# Shaping a minibinder against an actinomycete thioesterase

The starting design is a 67-residue minibinder that rests its first and third helices against a thioesterase from Actinomycetes. All structures and binding outcomes here are computed predictions, not experimental measurements.

Target sequence: MAAGETLQVDDGGRLIAFTYDDMMRYHGPHSPAGVAVAFKVMQRAFGELCADAPPPRRSVAVRTAFRGPGARDGFEAVLRAVTGGRYVVDRSLVRGDRGRLLEDFVFEVTIGRRAATLLLRDGFVTEEFIDLARIEGRTPEQERRLDELKAALAQQVMAADARDLFDLE

Starting binder: MTIHEMYERLYKVYYGGRSDRGEMERVLAEGEQYVADHPDNPAEEDSFIWARNLIRKIRAYLERTAQ

Backbone model:
Amino acid sequence: MAAGETLQVDDGGRLIAFTYDDMMRYHGPHSPAGVAVAFKVMQRAFGELCADAPPPRRSVAVRTAFRGPGARDGFEAVLRAVTGGRYVVDRSLVRGDRGRLLEDFVFEVTIGRRAATLLLRDGFVTEEFIDLARIEGRTPEQERRLDELKAALAQQVMAADARDLFDLE
Amino acid sequence: MTIHEMYERLYKVYYGGRSDRGEMERVLAEGEQYVADHPDNPAEEDSFIWARNLIRKIRAYLERTAQ
Repeated sequence: MAAGETLQVDDGGRLIAFTYDDMMRYHGPHSPAGVAVAFKVMQRAFGELCADAPPPRRSVAVRTAFRGPGARDGFEAVLRAVTGGRYVVDRSLVRGDRGRLLEDFVFEVTIGRRAATLLLRDGFVTEEFIDLARIEGRTPEQERRLDELKAALAQQVMAADARDLFDLE
Repeated sequence: MTIHEMYERLYKVYYGGRSDRGEMERVLAEGEQYVADHPDNPAEEDSFIWARNLIRKIRAYLERTAQ
């Protein structure tokens, strides 16, 4: 079990650590995959952009094509980025050339003067997931299946090494 | 207001667990008016689908819990 995985930030000289479960307690049970993606985005980005120490909490900003509320809440829980005006959904970041499964999973992370763009790799999001998410007026059975897929994706993302989840630009 | 912002308001009132009935009714009415006033386009189709799905859920909840 990866119970020891944490994200650390420096809040005014005090280190604060967050687990995936901490983020889920803030968000609630509804969008676990988006929370997982946000966790791994931050894990990867902190390692790439601020390897020597936890980043200053207010120095981290996120621009993303991804519209999921779980990711939004994950960034808020760890970074206070929504509250601080440092989280933006920007549809111009969509990477249509990466295909319908991946095109929205684009995260530009800035820490101070350094930035990276993280692009979710193929092999995690499925066509079934996307197709169900796009059904208007889902039946109760379709809602249950979508919930199962969200949970499965969250488990898969959290089990993966953050270096294996994203292409970096 | 964008469709994404409207979707987030609908999401919060339905899943936030803190909304009273009056606020749910107001946000539902706002969502219904928004989608009536704004035609879909291909670039935002998903957000409209998600918003309409939340509208359905909120309406069903309010009907189910009416006295």

Binder helix 1 lies across target His27, His30, Arg67, Pro69, Arg72 and Val89. Helix 3 also meets target Arg67 and follows the stretch from Ala133 to Arg138. Each candidate makes swaps in the binder and is compared with the reference, the best design so far.

## 1. p.Tyr7Asp and p.Tyr11Gln

Both tyrosines touch target Pro69, and Tyr11 also meets target His27 and hydrogen-bonds to Ser31. Can smaller polar residues serve?

Prediction: The calculation strongly disfavors this candidate and cannot place it reliably. Polar side chains probably cover the proline ring poorly.

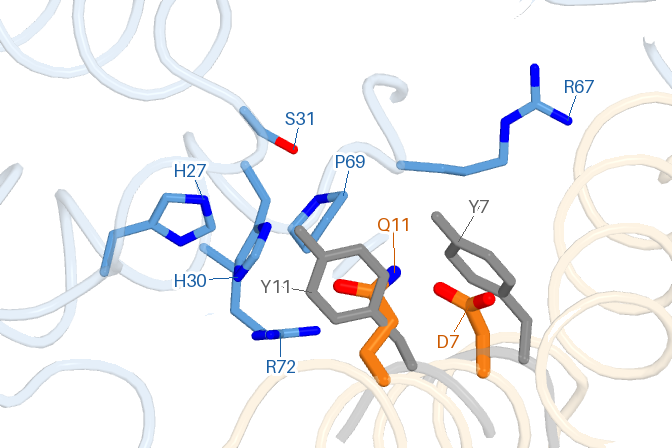
p.Tyr7Asp and p.Tyr11Gln (old side chains gray, new orange) near target His27, His30, Ser31, Arg67, Pro69 and Arg72 (blue). These views use one predicted model apiece and draw its polar contacts as dashes; the discussion ignores those that don't recur across predictions.

## 2. p.Glu8Asn and p.Arg52Gln

Binder Glu8 forms a salt bridge with target Arg72, as binder Arg52 does with target Glu136. What if both become neutral amides?

Prediction: The candidate scores far below the reference, with no dependable pose. Lost charge pairing is a plausible cause.

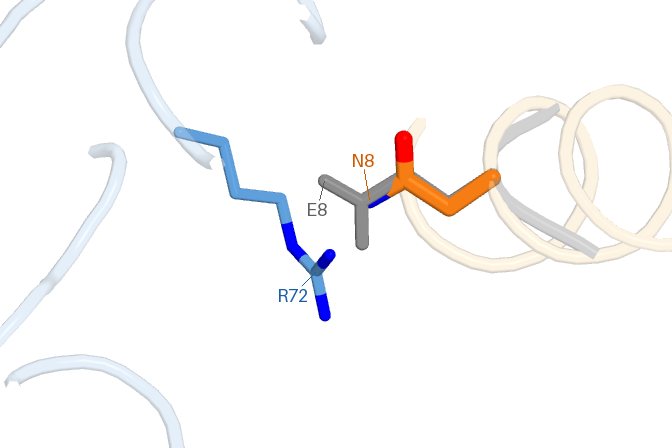
p.Glu8Asn, overlaid on the reference pose, beside target Arg72.

## 3. p.Tyr15Thr and p.Arg52Trp

Binder Tyr15 leans on target His30, while binder Arg52 pairs with target Glu136. How do a short side chain and a bulky ring fare?

Prediction: Together they are expected to hurt badly. The new contacts are uncertain, but threonine may lack reach, and tryptophan cannot form a salt bridge.

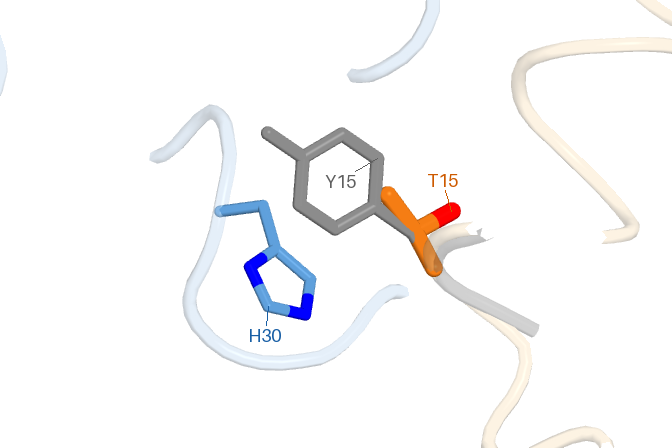
p.Tyr15Thr, overlaid on the reference pose, beside target His30.

## 4. p.Tyr15Lys, p.Glu45Asp and p.Asp46Asn

The tyrosine touches target His30. Both acids pair with target Arg134, and Asp46 also with target Arg67. What does altering this charge pattern do?

Prediction: The modelled interface deteriorates sharply, leaving no clear placement. A more positive binder may suit this arginine-rich surface poorly.

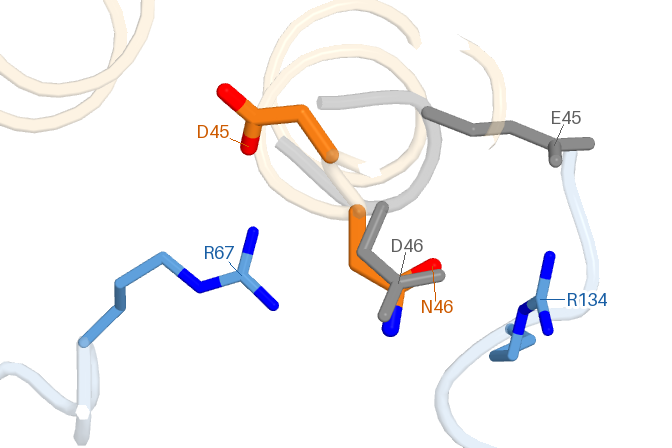
p.Glu45Asp and p.Asp46Asn, overlaid on the reference pose, near target Arg67 and Arg134.

## 5. p.His4Glu and p.Asp46Met

Binder His4 rests against target Arg67 and Val89, and binder Asp46 bridges target Arg67 and Arg134. What if one site gains an acid and the other loses one?

Prediction: The pair is predicted to be very harmful, and the pose is unresolved. Charge beside a valine or the missing salt bridges could be responsible.

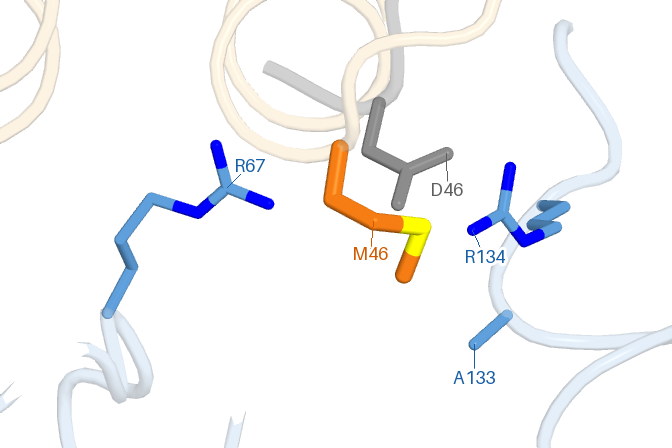
p.Asp46Met near target Arg67, Ala133 and Arg134.

## 6. p.His4Phe, p.Glu45Ile and p.Ser47His

The histidine touches target Arg67 and Val89, the glutamate pairs with target Arg134, and the serine hydrogen-bonds to target Arg67. How are bulkier or greasier residues received?

Prediction: This candidate falls far below the reference and lacks a trustworthy pose. Crowding around target Arg67 is one possibility.

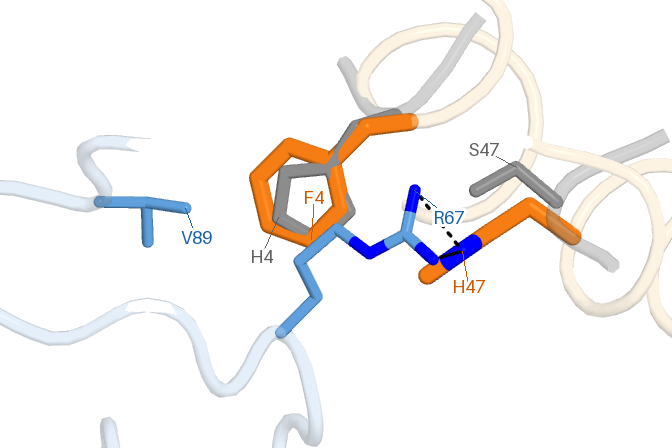
p.His4Phe and p.Ser47His near target Arg67 and Val89.

## 7. p.Glu8Asn and p.Trp50Phe

Binder Glu8 pairs with target Arg72. Binder Trp50 lies against target Arg67 and hydrogen-bonds to the Ala133 backbone. Can an amide and a smaller ring substitute?

Prediction: The swaps are heavily disfavored, and placement is uncertain. As in candidate 2, losing the acid may matter, though neither candidate isolates it.

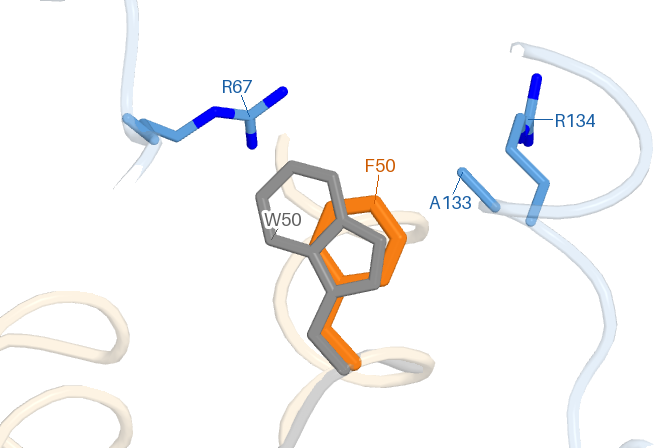
p.Trp50Phe, overlaid on the reference pose, near target Arg67, Ala133 and Arg134.

## 8. p.Tyr15Glu, p.Ala43Met and p.Arg52Met

The tyrosine contacts target His30, the loop alanine grazes target Arg91, and the arginine pairs with target Glu136. What do an acid and two methionines bring?

Prediction: They are expected to hurt greatly. No reliable contacts emerge, but losing the ring or the salt bridge could explain it.

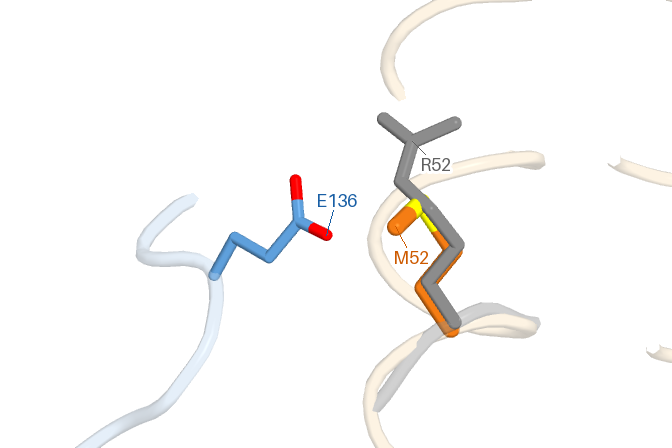
p.Arg52Met, overlaid on the reference pose, beside target Glu136.

## 9. p.His4Gln, p.Glu8Lys and p.Tyr15Leu

Along helix 1, the histidine meets target Arg67 and Val89, the glutamate target Arg72, and the tyrosine target His30. What if all three change?

Prediction: The modelled interface deteriorates severely, with no settled pose. The lysine may repel target Arg72, although the other swaps could contribute.

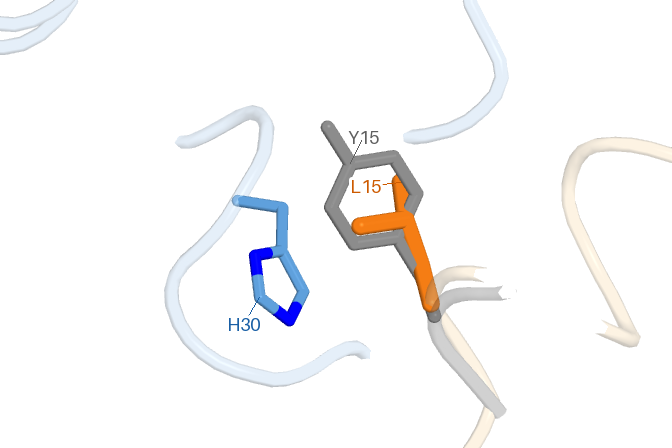
p.Tyr15Leu, overlaid on the reference pose, beside target His30.

## 10. p.Ala43Val, p.Glu45Ala and p.Asp46Glu

Binder Ala43 brushes target Arg91. Both acids engage target Arg134, and Asp46 also target Arg67. How does a single, longer acid do alongside a bulkier loop?

Prediction: The candidate scores far lower and cannot be positioned with confidence. Acid placement may matter here. The starting design remains the reference.

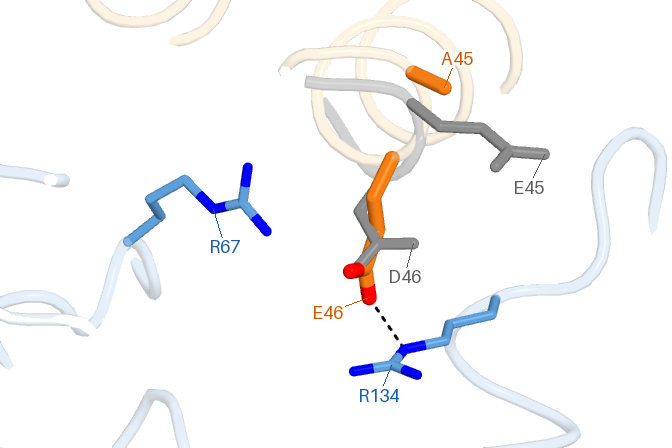
p.Glu45Ala and p.Asp46Glu near target Arg67 and Arg134.

## 11. p.His4Ile and p.Tyr11Ile

Binder His4 touches target Arg67 and Val89, while binder Tyr11 contacts target His27, Ser31 and Pro69. What happens when both rings become isoleucine?

Prediction: The modelled interface improves, and this candidate becomes the reference. Binder Ile4 keeps the histidine's partners and adds target Arg91. Binder Ile11 keeps target Pro69 and trades His27 and Ser31 for Arg72. Branched hydrocarbons probably suit valine, proline and the nonpolar stems of arginines, though neither swap is tested alone.

Nearby, binder Tyr7 shifts from target Pro69 to Arg67, and binder Tyr15 gains target Pro69. Binder Trp50 gains target Gly68 but loses its backbone hydrogen bond, and binder Glu8 retains only its salt bridge.

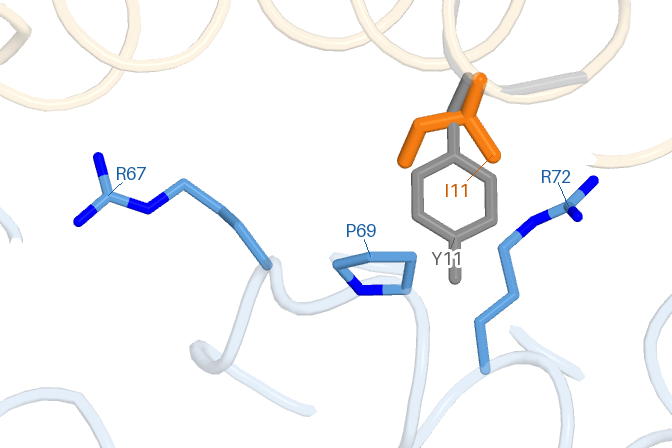
p.Tyr11Ile, with the old binder overlaid on the new pose, near target Arg67, Pro69 and Arg72.

## 12. p.Glu8Asp, p.Glu44Asp and p.Trp50Leu

Binder Glu8 pairs with target Arg72, binder Glu44 sits in a loop without a steady partner, and binder Trp50 covers target Arg67 and Gly68. What does shrinking all three do?

Prediction: The calculation favors the set, and all three swaps join the reference. Binder Asp8 keeps its salt bridge, Leu50 stays against target Arg67, and binder Asp44 now bridges target Arg67 and Arg91. Binder Asp46 loses target Arg67 but also escapes the like charge of target Asp104. The loop's new charge pairing may explain the gain, but its share is not isolated.

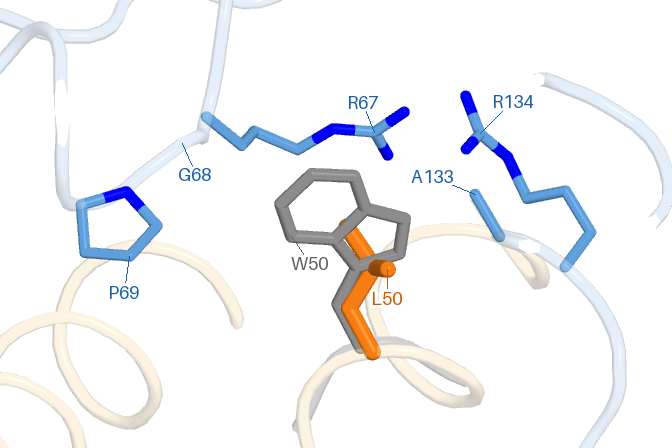
p.Trp50Leu near target Arg67, Gly68, Pro69, Ala133 and Arg134.

## 13. p.Ile4Asp and p.Lys12His

Binder Ile4 nestles among target Arg67, Val89 and Arg91, while binder Lys12 skims target Arg72. Do an acid and a histidine suit these sites?

Prediction: The pair is predicted to be highly harmful. Binder Asp4 touches only target Arg91, binder His12 remains marginal, and binder Asp44 loses its salt bridges. Isoleucine may help hold the arginines where the loop can reach them.

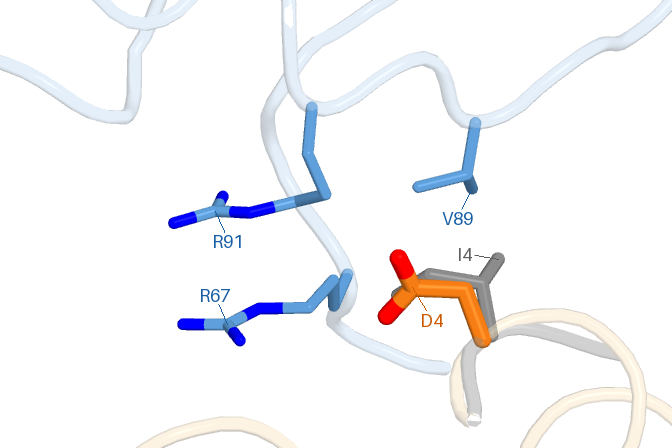
p.Ile4Asp near target Arg67, Val89 and Arg91.

## 14. p.Ile11Tyr and p.Asn41Asp

Binder Ile11 touches target Pro69 and Arg72, and binder Asn41 has no lasting target contact. What if tyrosine returns alongside another loop acid?

Prediction: The candidate scores far below the reference. Binder Tyr11 hydrogen-bonds to target His27 and Ser31 and touches Pro69, while binder Asp41 finds no steady partner. Binder Tyr7 returns to target Pro69, and binder Asp46 regains target Arg67. Binder Tyr15 loses target Pro69, and binder Ile4 loses target Arg91. The packing around isoleucine seems worth more than the hydrogen bonds, though the added acid may also count.

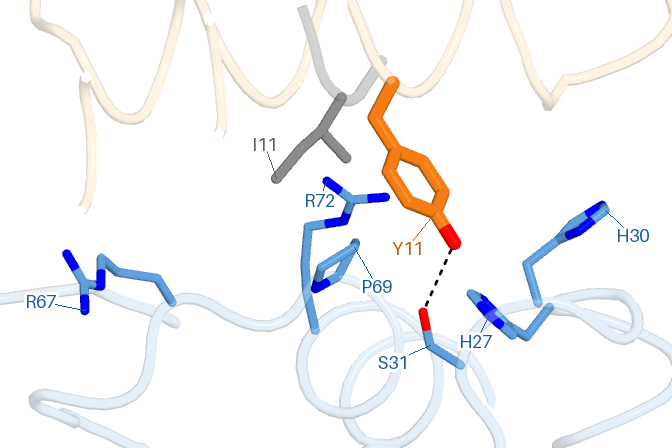
p.Ile11Tyr near target His27, His30, Ser31, Arg67, Pro69 and Arg72.

## 15. p.Tyr15His, p.Asp44Trp and p.Arg52His

The tyrosine covers target His30 and Pro69, the aspartate bridges target Arg67 and Arg91, and the arginine pairs with target Glu136. Can new rings fill these roles?

Prediction: The calculation strongly disfavors them and yields no credible pose. Removing salt bridges in separate regions is a likely cost.

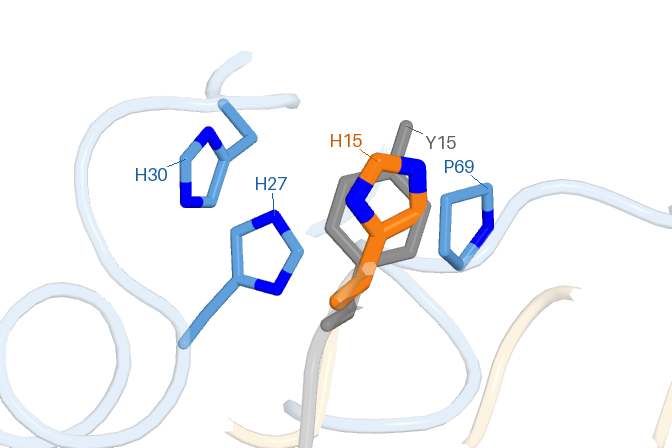
p.Tyr15His, overlaid on the reference pose, near target His27, His30 and Pro69.

## 16. p.Lys12Asp and p.Asn53Tyr

Binder Lys12 hardly reaches target Arg72. Binder Asn53 touches target Glu136 and hydrogen-bonds to the backbone of Ile135 and Gly137. How do an acid and a large ring compare?

Prediction: The swaps are expected to hurt severely, and the pose is unreliable. Tyrosine probably cannot reproduce the compact amide's backbone bonds.

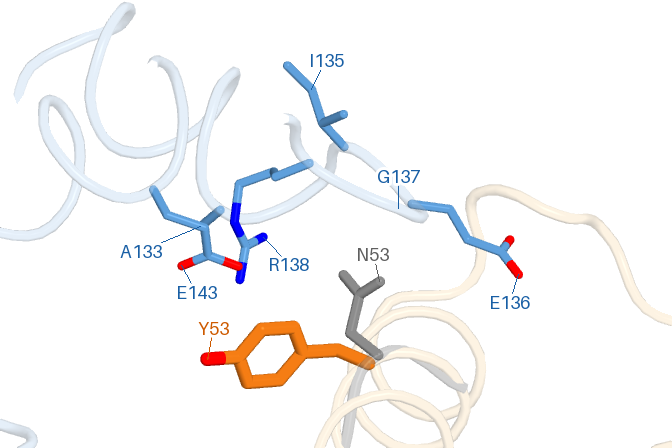
p.Asn53Tyr, overlaid on the reference pose, near target Ala133, Ile135, Glu136, Gly137, Arg138 and Glu143.

## What this target wants

Candidate 12 is the best design and scores far above the start, with a confidently modelled interface. It carries p.His4Ile, p.Glu8Asp, p.Tyr11Ile, p.Glu44Asp and p.Trp50Leu.

Final binder: MTIIEMYDRLIKVYYGGRSDRGEMERVLAEGEQYVADHPDNPADEDSFILARNLIRKIRAYLERTAQ

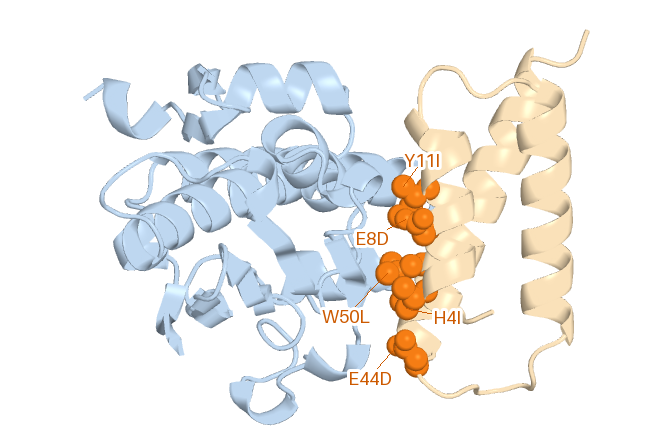
The final complex, with the target pale blue, the binder pale orange and changed side chains as orange spheres.

The predictions favor branched nonpolar residues at binder positions 4, 11 and 50, against target Val89, Pro69 and the neighboring arginines. Binder Tyr7 and Tyr15 extend this cover over target Arg67, His30 and Pro69. They also favor binder acids facing target arginines: position 8 at Arg72, 44 at Arg67 and Arg91, and 46 at Arg134.

Along helix 3, the best model keeps binder Ser47 hydrogen-bonded to target Arg67, and binder Ile49 against target Arg134 and Glu136. Binder Arg52 and Arg56 pair with that glutamate, while binder Asn53 holds the adjacent backbone.

The calculation disfavors candidates that put polar residues at binder position 4, restore tyrosine at 11, replace Tyr15 or Asn53, or remove matched charges. Because every candidate combines swaps, these preferences for single positions remain inferences.